# Reading an antibody interface, swap by swap

The target is a GSKIP domain-containing protein from Polyporaceae: MSSPAYQQSEPSSFTREELERALIENSYGISSFELMSSSPLKATARVVLLEGEPIIISLTSRGPSEPPVDPDLDSETVFETLEQLLQTVSPQYESAKRNALLAKLEALASDST

The starting binder is an antibody Fv: VH: EVQLQQSGAELVKAGASVKLSCPASGLKHNYYSMHWVKQRPEQGLEWIGRIKMSNGETKFDPKFQGKATITADTSSNTAYLQLSSLTSEDTAVYYCARDSNGQLMYWGQGTTLTVSS VL: DIQMTQSSSSFSVSLGDRVTITCKATEDIDGDLAWYQQKPGSAPRLLISGADFLETGVPSRFSGSGSGKDYTLSITSLQTEDVATYYCQQHESSLLTFGGGTKLEIK

A model of the two together, with the target as the first chain:
Amino acid sequence: MSSPAYQQSEPSSFTREELERALIENSYGISSFELMSSSPLKATARVVLLEGEPIIISLTSRGPSEPPVDPDLDSETVFETLEQLLQTVSPQYESAKRNALLAKLEALASDST
Amino acid sequence: EVQLQQSGAELVKAGASVKLSCPASGLKHNYYSMHWVKQRPEQGLEWIGRIKMSNGETKFDPKFQGKATITADTSSNTAYLQLSSLTSEDTAVYYCARDSNGQLMYWGQGTTLTVSS
Amino acid sequence: DIQMTQSSSSFSVSLGDRVTITCKATEDIDGDLAWYQQKPGSAPRLLISGADFLETGVPSRFSGSGSGKDYTLSITSLQTEDVATYYCQQHESSLLTFGGGTKLEIK
Repeated sequence: MSSPAYQQSEPSSFTREELERALIENSYGISSFELMSSSPLKATARVVLLEGEPIIISLTSRGPSEPPVDPDLDSETVFETLEQLLQTVSPQYESAKRNALLAKLEALASDST
Repeated sequence: EVQLQQSGAELVKAGASVKLSCPASGLKHNYYSMHWVKQRPEQGLEWIGRIKMSNGETKFDPKFQGKATITADTSSNTAYLQLSSLTSEDTAVYYCARDSNGQLMYWGQGTTLTVSS
Repeated sequence: DIQMTQSSSSFSVSLGDRVTITCKATEDIDGDLAWYQQKPGSAPRLLISGADFLETGVPSRFSGSGSGKDYTLSITSLQTEDVATYYCQQHESSLLTFGGGTKLEIK
């Protein structure tokens, strides 16, 4: 019988949980995602955009980013939110977001009748 | 689908310059870098540099500073590599590649450059 | 500059072999490592991103692992189409660098 105190699995890092949560909340605006290995300070995911393009994004303490090629230069191009990143790289994102909102509003309206 | 259709083979005299092109198709945005990679015959891959398509910023491996210039035409989604003062050491295949998060996801077919004396 | 070293430039292999290719960085690269396969006459192909994430369409006999400075690419049950040259590449630095390559050759 193993001791629970010895092998307490830590939950995924805060950045990993935050990235996963943001991706789930934006699932209407992407085709799919898969979390990748993470470090304590950086979470990474492979995301397939609605356009079919796969991208690799990362979340650090400074926000989600799509092309973190140069840390010194990326400080100018880091997005503050996953939504902002998706708006920039995925032309279909805004219409998907609008359609999801409309469907939610229509569901509420039919419940009231 | 993303495609990088590089320009055709070049035969150029030593001392001259050449400009290689990498038009990209199937892209919906410019938030990526286009990279250039050199491979001499029977040798490994050497990273030359990249250009951010969104703002034109470049970065180079120090050994190619002064040899290579990278530019882009964002209206046609085309990146260019210019090589100056060509020598036999510049005889190689040159690849362009589009990254995602520093990983080179899409590669052109390569352009063979032959430098003659 | 972060330098990448692949200690073997070539391996003689047989079909069905387990093959392990190593890559060592001069600095900790925090898993910011990609693996590429290149067959003669063709451009490189991204196999593995983030040290261990298998790209779409890559056979499951490929795997990657490692951390810090030390990384490996493994091929279980080598197939004919796996005979190629394999390169690692770090992207921890804005100055990307490749390993020297490891060529697999059939005995």

Residues are numbered sequentially along each chain. Binder residues are marked VH or VL, and unmarked ones belong to the target.

The site includes strands bearing Glu34, Arg46 and Glu53 to Ile56, a loop from Met36 to Lys42, and an acidic stretch around Asp70 and Asp74. All structures here are computed, so every effect on binding is a prediction, not a measurement. Each trial makes one swap in the template, the best design so far.

## Trial 1

Problem: VL Glu55, in CDR-L2, forms a salt bridge with Arg46. True or false: VL Glu55 to Ser would boost affinity for the target?

Solution: False; predicted affinity falls sharply. The variant has no reliable pose, so its contacts are unknown. Serine is short and neutral, and losing the charge pair is the likely cause.

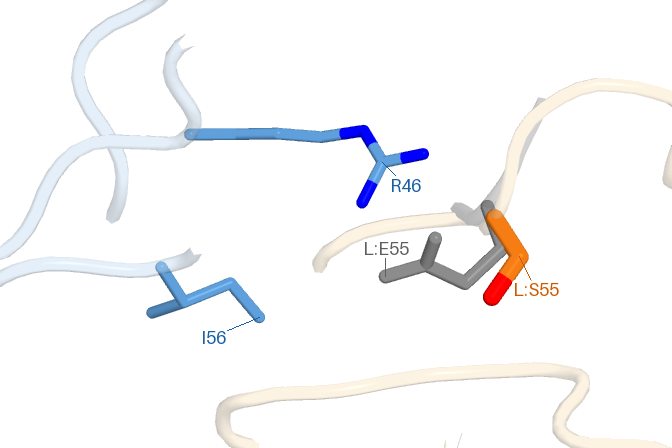
VL Glu55 to Ser, overlaid on the template's pose near Arg46 and Ile56, with the old side chain gray, the new one orange and target residues blue. Each close-up shows one of several predicted models, with close polar atoms joined by dashes; only those that persist from model to model count as bonds in the text.

## Trial 2

Problem: VH Met105, in CDR-H3, rests against Pro54 and Ile56. The claim is that VH Met105 to Glu would impair recognition. True?

Solution: True, predicted recognition is badly impaired, and no dependable pose emerges. This nonpolar patch probably cannot repay the cost of stripping water from a carboxylate.

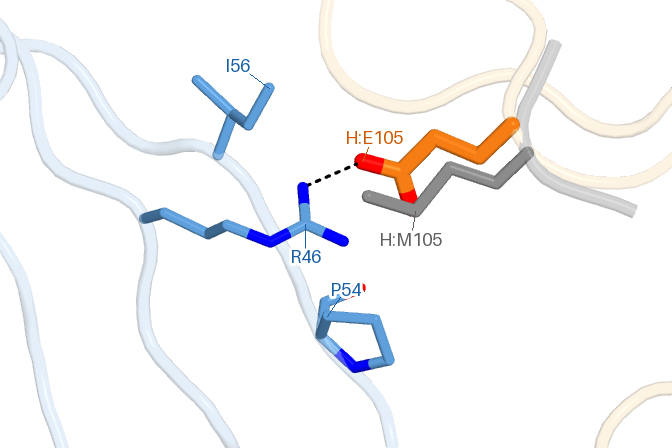
VH Met105 to Glu, with Arg46, Pro54 and Ile56.

## Trial 3

Problem: VH Gly102, in CDR-H3, has no lasting contact with the target. Is VH Gly102 to Asp good or bad for binding?

Solution: Neither, by prediction, so the template stays. The pose shifts and VH Tyr31 meets Leu73, but the aspartate finds no steady partner, which may be why it matters so little.

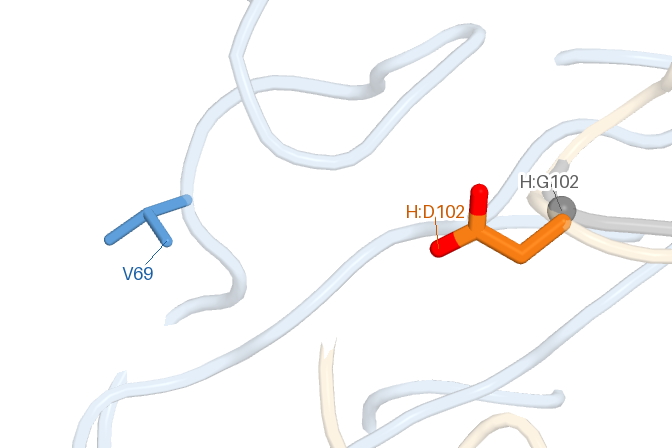
VH Gly102 to Asp, with Val69.

## Trial 4

Problem: VH Lys59, in CDR-H2, holds no steady contact either. Can you tell whether VH Lys59 to Ile compromises binding?

Solution: Predicted binding is intact but no better, and lysine stays. Although the pose moves, isoleucine also fails to engage, so there seems little to gain or lose.

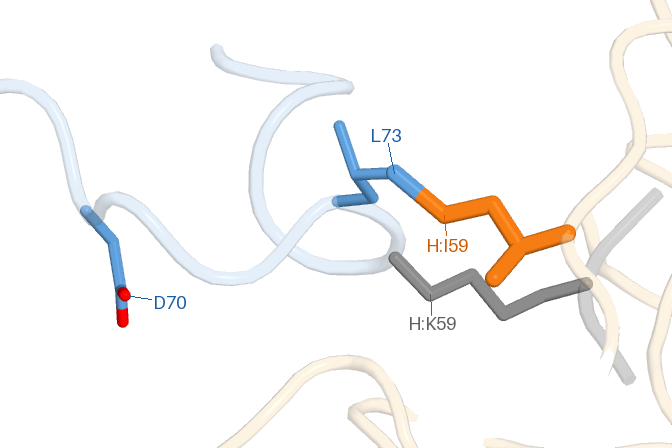
VH Lys59 to Ile, with Asp70 and Leu73.

## Trial 5

Problem: VL Phe53, in CDR-L2, lies against Glu34, Met36 and Arg46. True or false: VL Phe53 to Leu would raise affinity?

Solution: False; modelled affinity goes down. Leucine touches the same residues in a shifted pose, and VH Asn101 even gains a hydrogen bond to Ser58. The contacts alone do not explain the loss, but a flat ring may fit against methionine and arginine better than a branched chain.

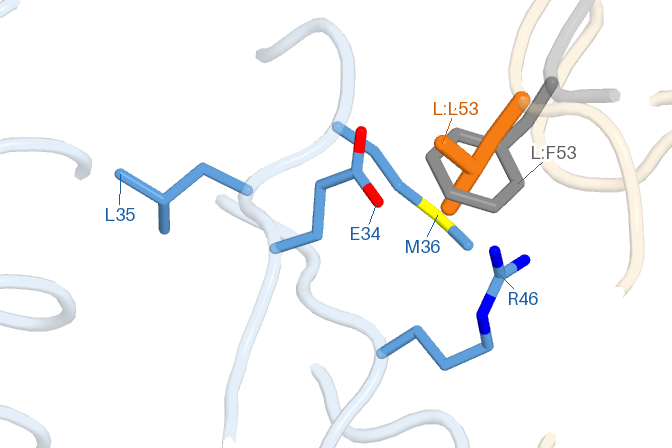
VL Phe53 to Leu, with Glu34, Met36 and Arg46.

## Trial 6

Problem: VL Gly31, in CDR-L1, makes no steady contact. Suppose someone says VL Gly31 to Tyr would impair recognition. True?

Solution: Not true; recognition is predicted to improve, and this becomes the template. The pose adjusts and tyrosine settles against Ser37 and Ser38, probably covering loop surface that glycine cannot reach.

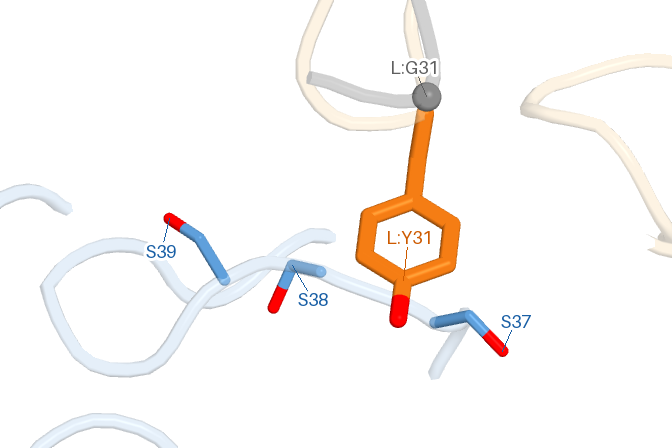
VL Gly31 to Tyr, with Ser37, Ser38 and Ser39.

## Trial 7

Problem: VH Ser100, in CDR-H3, hydrogen-bonds to the backbone of Ile56. Good or bad for binding: VH Ser100 to Thr?

Solution: Good, by prediction, and the swap is carried forward. Threonine keeps the bond and adds packing against Ile55 and Ile56. Its extra methyl group likely suits this nonpolar strand.

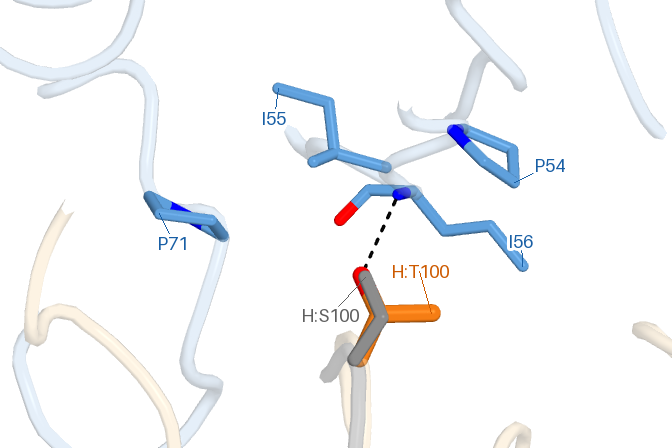
VH Ser100 to Thr, with Pro54, Ile55 and Ile56.

## Trial 8

Problem: VL His91, in CDR-L3, only grazes Leu73. Does VL His91 to Phe compromise binding?

Solution: No, computed binding is about the same, and the template is unchanged. Phenylalanine makes no stable contact, suggesting that this position is peripheral.

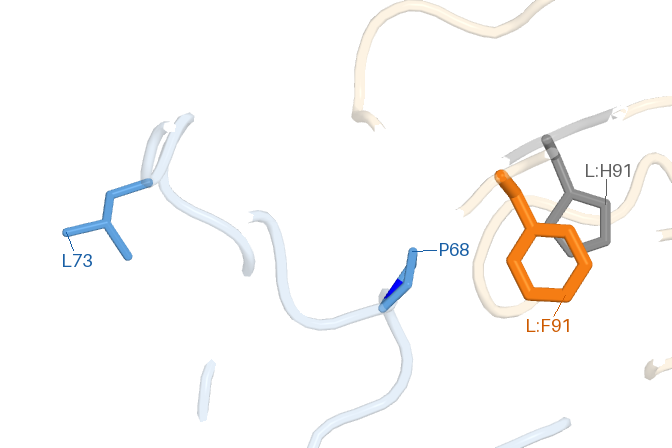
VL His91 to Phe, with Pro68 and Leu73.

## Trial 9

Problem: VH Asn101, in CDR-H3, now touches Ile56 and Leu73 and shares a backbone hydrogen bond with Pro71. True or false: VH Asn101 to Ser would boost affinity?

Solution: True, predicted affinity goes up, giving a new template. Serine packs against Ile56 and Glu66, hydrogen-bonding to the backbone of the first and to the second as well. A small hydroxyl side chain seems to fit between them.

The pose also shifts: VH His29 gives up Val89 and its hydrogen bond to Glu53 for packing with Glu51 and Pro91, while VH Tyr31 trades Phe79 for Glu66. The benefit may therefore not be wholly local.

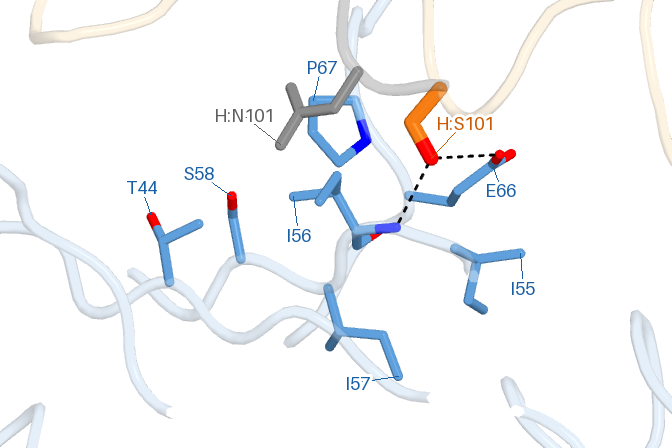
VH Asn101 to Ser, with Ile56, Ser58, Glu66 and Pro67.

## Trial 10

Problem: VL Ser94, in CDR-L3, touches Pro68 and Asp70 and hydrogen-bonds to the latter. The claim is that VL Ser94 to Pro would impair recognition. True?

Solution: Not true; modelled recognition stays steady, and serine is retained. Proline keeps only the packing against Asp70, so the hydrogen bond appears dispensable.

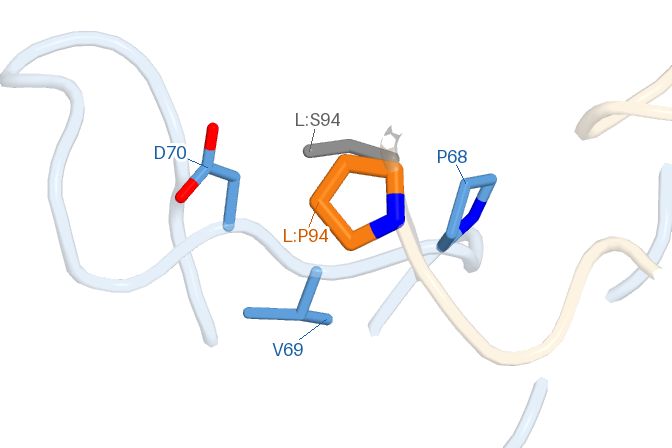
VL Ser94 to Pro, with Pro68, Val69 and Asp70.

## Trial 11

Problem: In the current template, VL His91 brushes Pro68. Is VL His91 to Phe good or bad for binding in this setting?

Solution: Neither good nor bad, as predicted, so histidine stays. Phenylalanine now reaches Pro67, but VH Thr100 loses Ile55 and VH His29 loses Glu53. Gains and losses may cancel.

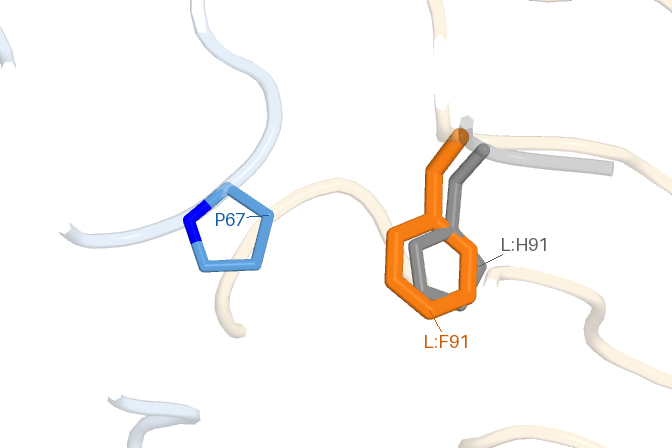
VL His91 to Phe, with Pro67.

## Trial 12

Problem: VH Ser101 hydrogen-bonds to Glu66 and the Ile56 backbone. Can you tell whether VH Ser101 to Glu compromises binding?

Solution: Yes, predicted binding is severely compromised. The pose shifts, both bonds vanish, and only packing with Ile56 remains. Glutamate cannot donate these hydrogen bonds and is probably repelled by Glu66.

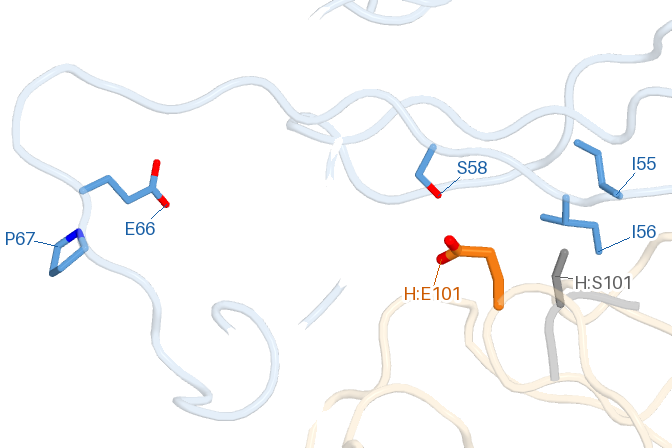
VH Ser101 to Glu, with Ile56, Ser58 and Glu66.

## Trial 13

Problem: VL Phe53 still covers Glu34, Met36 and Arg46. True or false: VL Phe53 to Gly would increase affinity?

Solution: False; computed affinity drops steeply. In the altered pose, glycine offers a backbone hydrogen bond to Arg46 but none of the packing. With leucine's milder loss, this suggests that both bulk and ring shape matter.

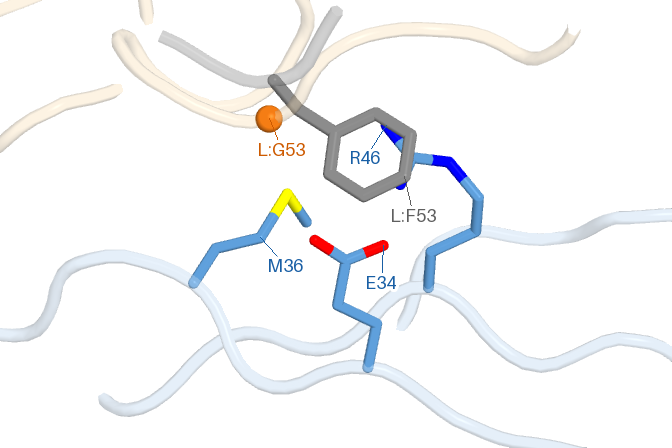
VL Phe53 to Gly, with Glu34, Met36 and Arg46.

## Trial 14

Problem: VL Ser94 sits against Pro68 and hydrogen-bonds to Asp70. Someone claims that VL Ser94 to Asp would impair recognition. True?

Solution: True, recognition is expected to suffer. The pose moves, and aspartate leaves both partners and ends up near Glu76. Since proline loses the hydrogen bond harmlessly, repulsion between like charges is the likelier cause.

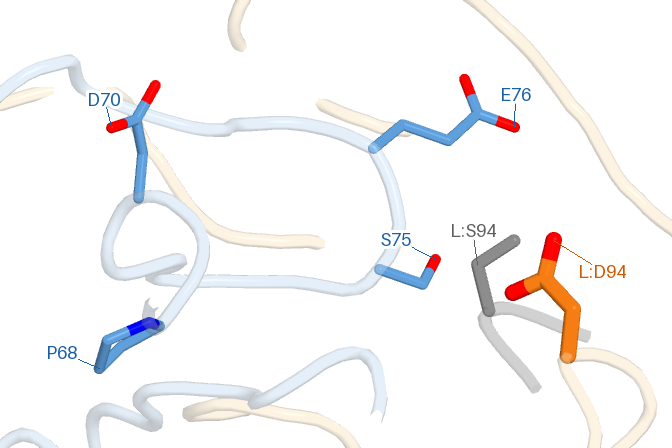
VL Ser94 to Asp, with Pro68, Asp70 and Glu76.

## Trial 15

Problem: VL Tyr31 leans on Ser37 and Ser38. Good or bad for binding: VL Tyr31 to Glu?

Solution: Bad, by a wide predicted margin. The pose shifts and glutamate holds no steady contact. Losing the ring's packing probably hurts, and another acid between VL Asp30 and VL Asp32 may add to the cost.

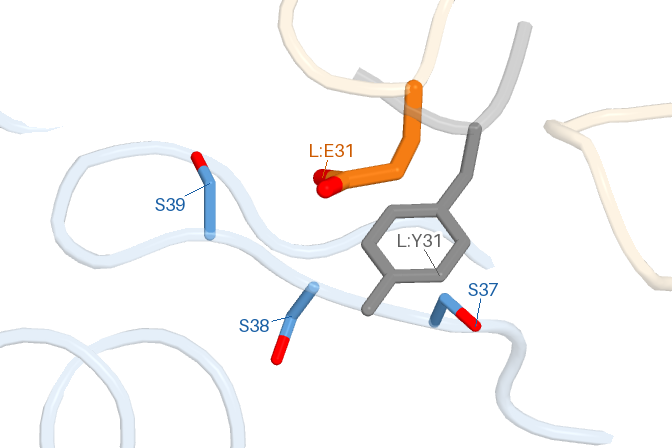
VL Tyr31 to Glu, with Ser37, Ser38 and Ser39.

## What this target wants

The best design comes from trial 9 and combines VL Gly31 to Tyr, VH Ser100 to Thr and VH Asn101 to Ser. It is predicted to bind far better than the start, with a confidently modelled interface.

Its sequence is: VH: EVQLQQSGAELVKAGASVKLSCPASGLKHNYYSMHWVKQRPEQGLEWIGRIKMSNGETKFDPKFQGKATITADTSSNTAYLQLSSLTSEDTAVYYCARDTSGQLMYWGQGTTLTVSS VL: DIQMTQSSSSFSVSLGDRVTITCKATEDIDYDLAWYQQKPGSAPRLLISGADFLETGVPSRFSGSGSGKDYTLSITSLQTEDVATYYCQQHESSLLTFGGGTKLEIK

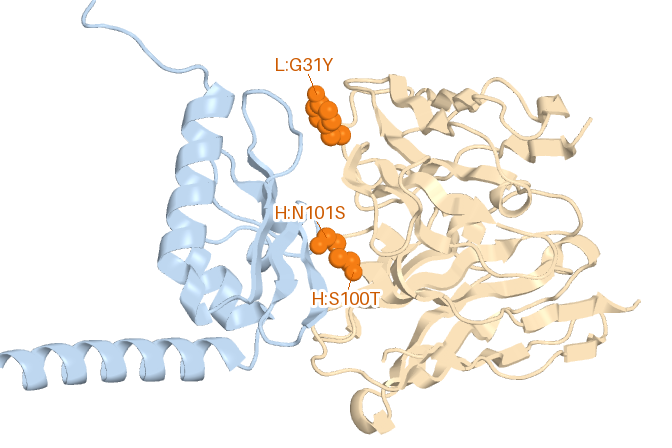
The whole final complex, with the target pale blue, the binder pale orange and the side chains that differ from the start as orange spheres.

On VL, the predictions favor an acid at position 55 to pair with Arg46, an aromatic ring at 53 over Glu34, Met36 and Arg46, and tyrosine at 31 against Ser37 and Ser38.

On VH, they favor threonine at 100, which finally rests on Pro54 and Ile55, a small hydrogen-bond donor at 101 for Glu66 and the Ile56 backbone, and nonpolar methionine at 105 against Pro54.

Untested salt bridges link VL Asp30 and VL Asp32 to Lys42, VH Arg98 to Glu53, and VH Lys52 to Asp74. VH Lys59 also pairs with Asp70 in the final model, so its earlier tolerance of isoleucine may no longer hold. VH 102 and VL 91 accept the swaps tried without predicted gain.

The predictions argue against shrinking VL Phe53, removing the charge of VL Glu55, or placing acids at VH 101, VH 105, VL 31 or VL 94. Negative charge appears to pay on this acid-rich target where a lysine or arginine can meet it.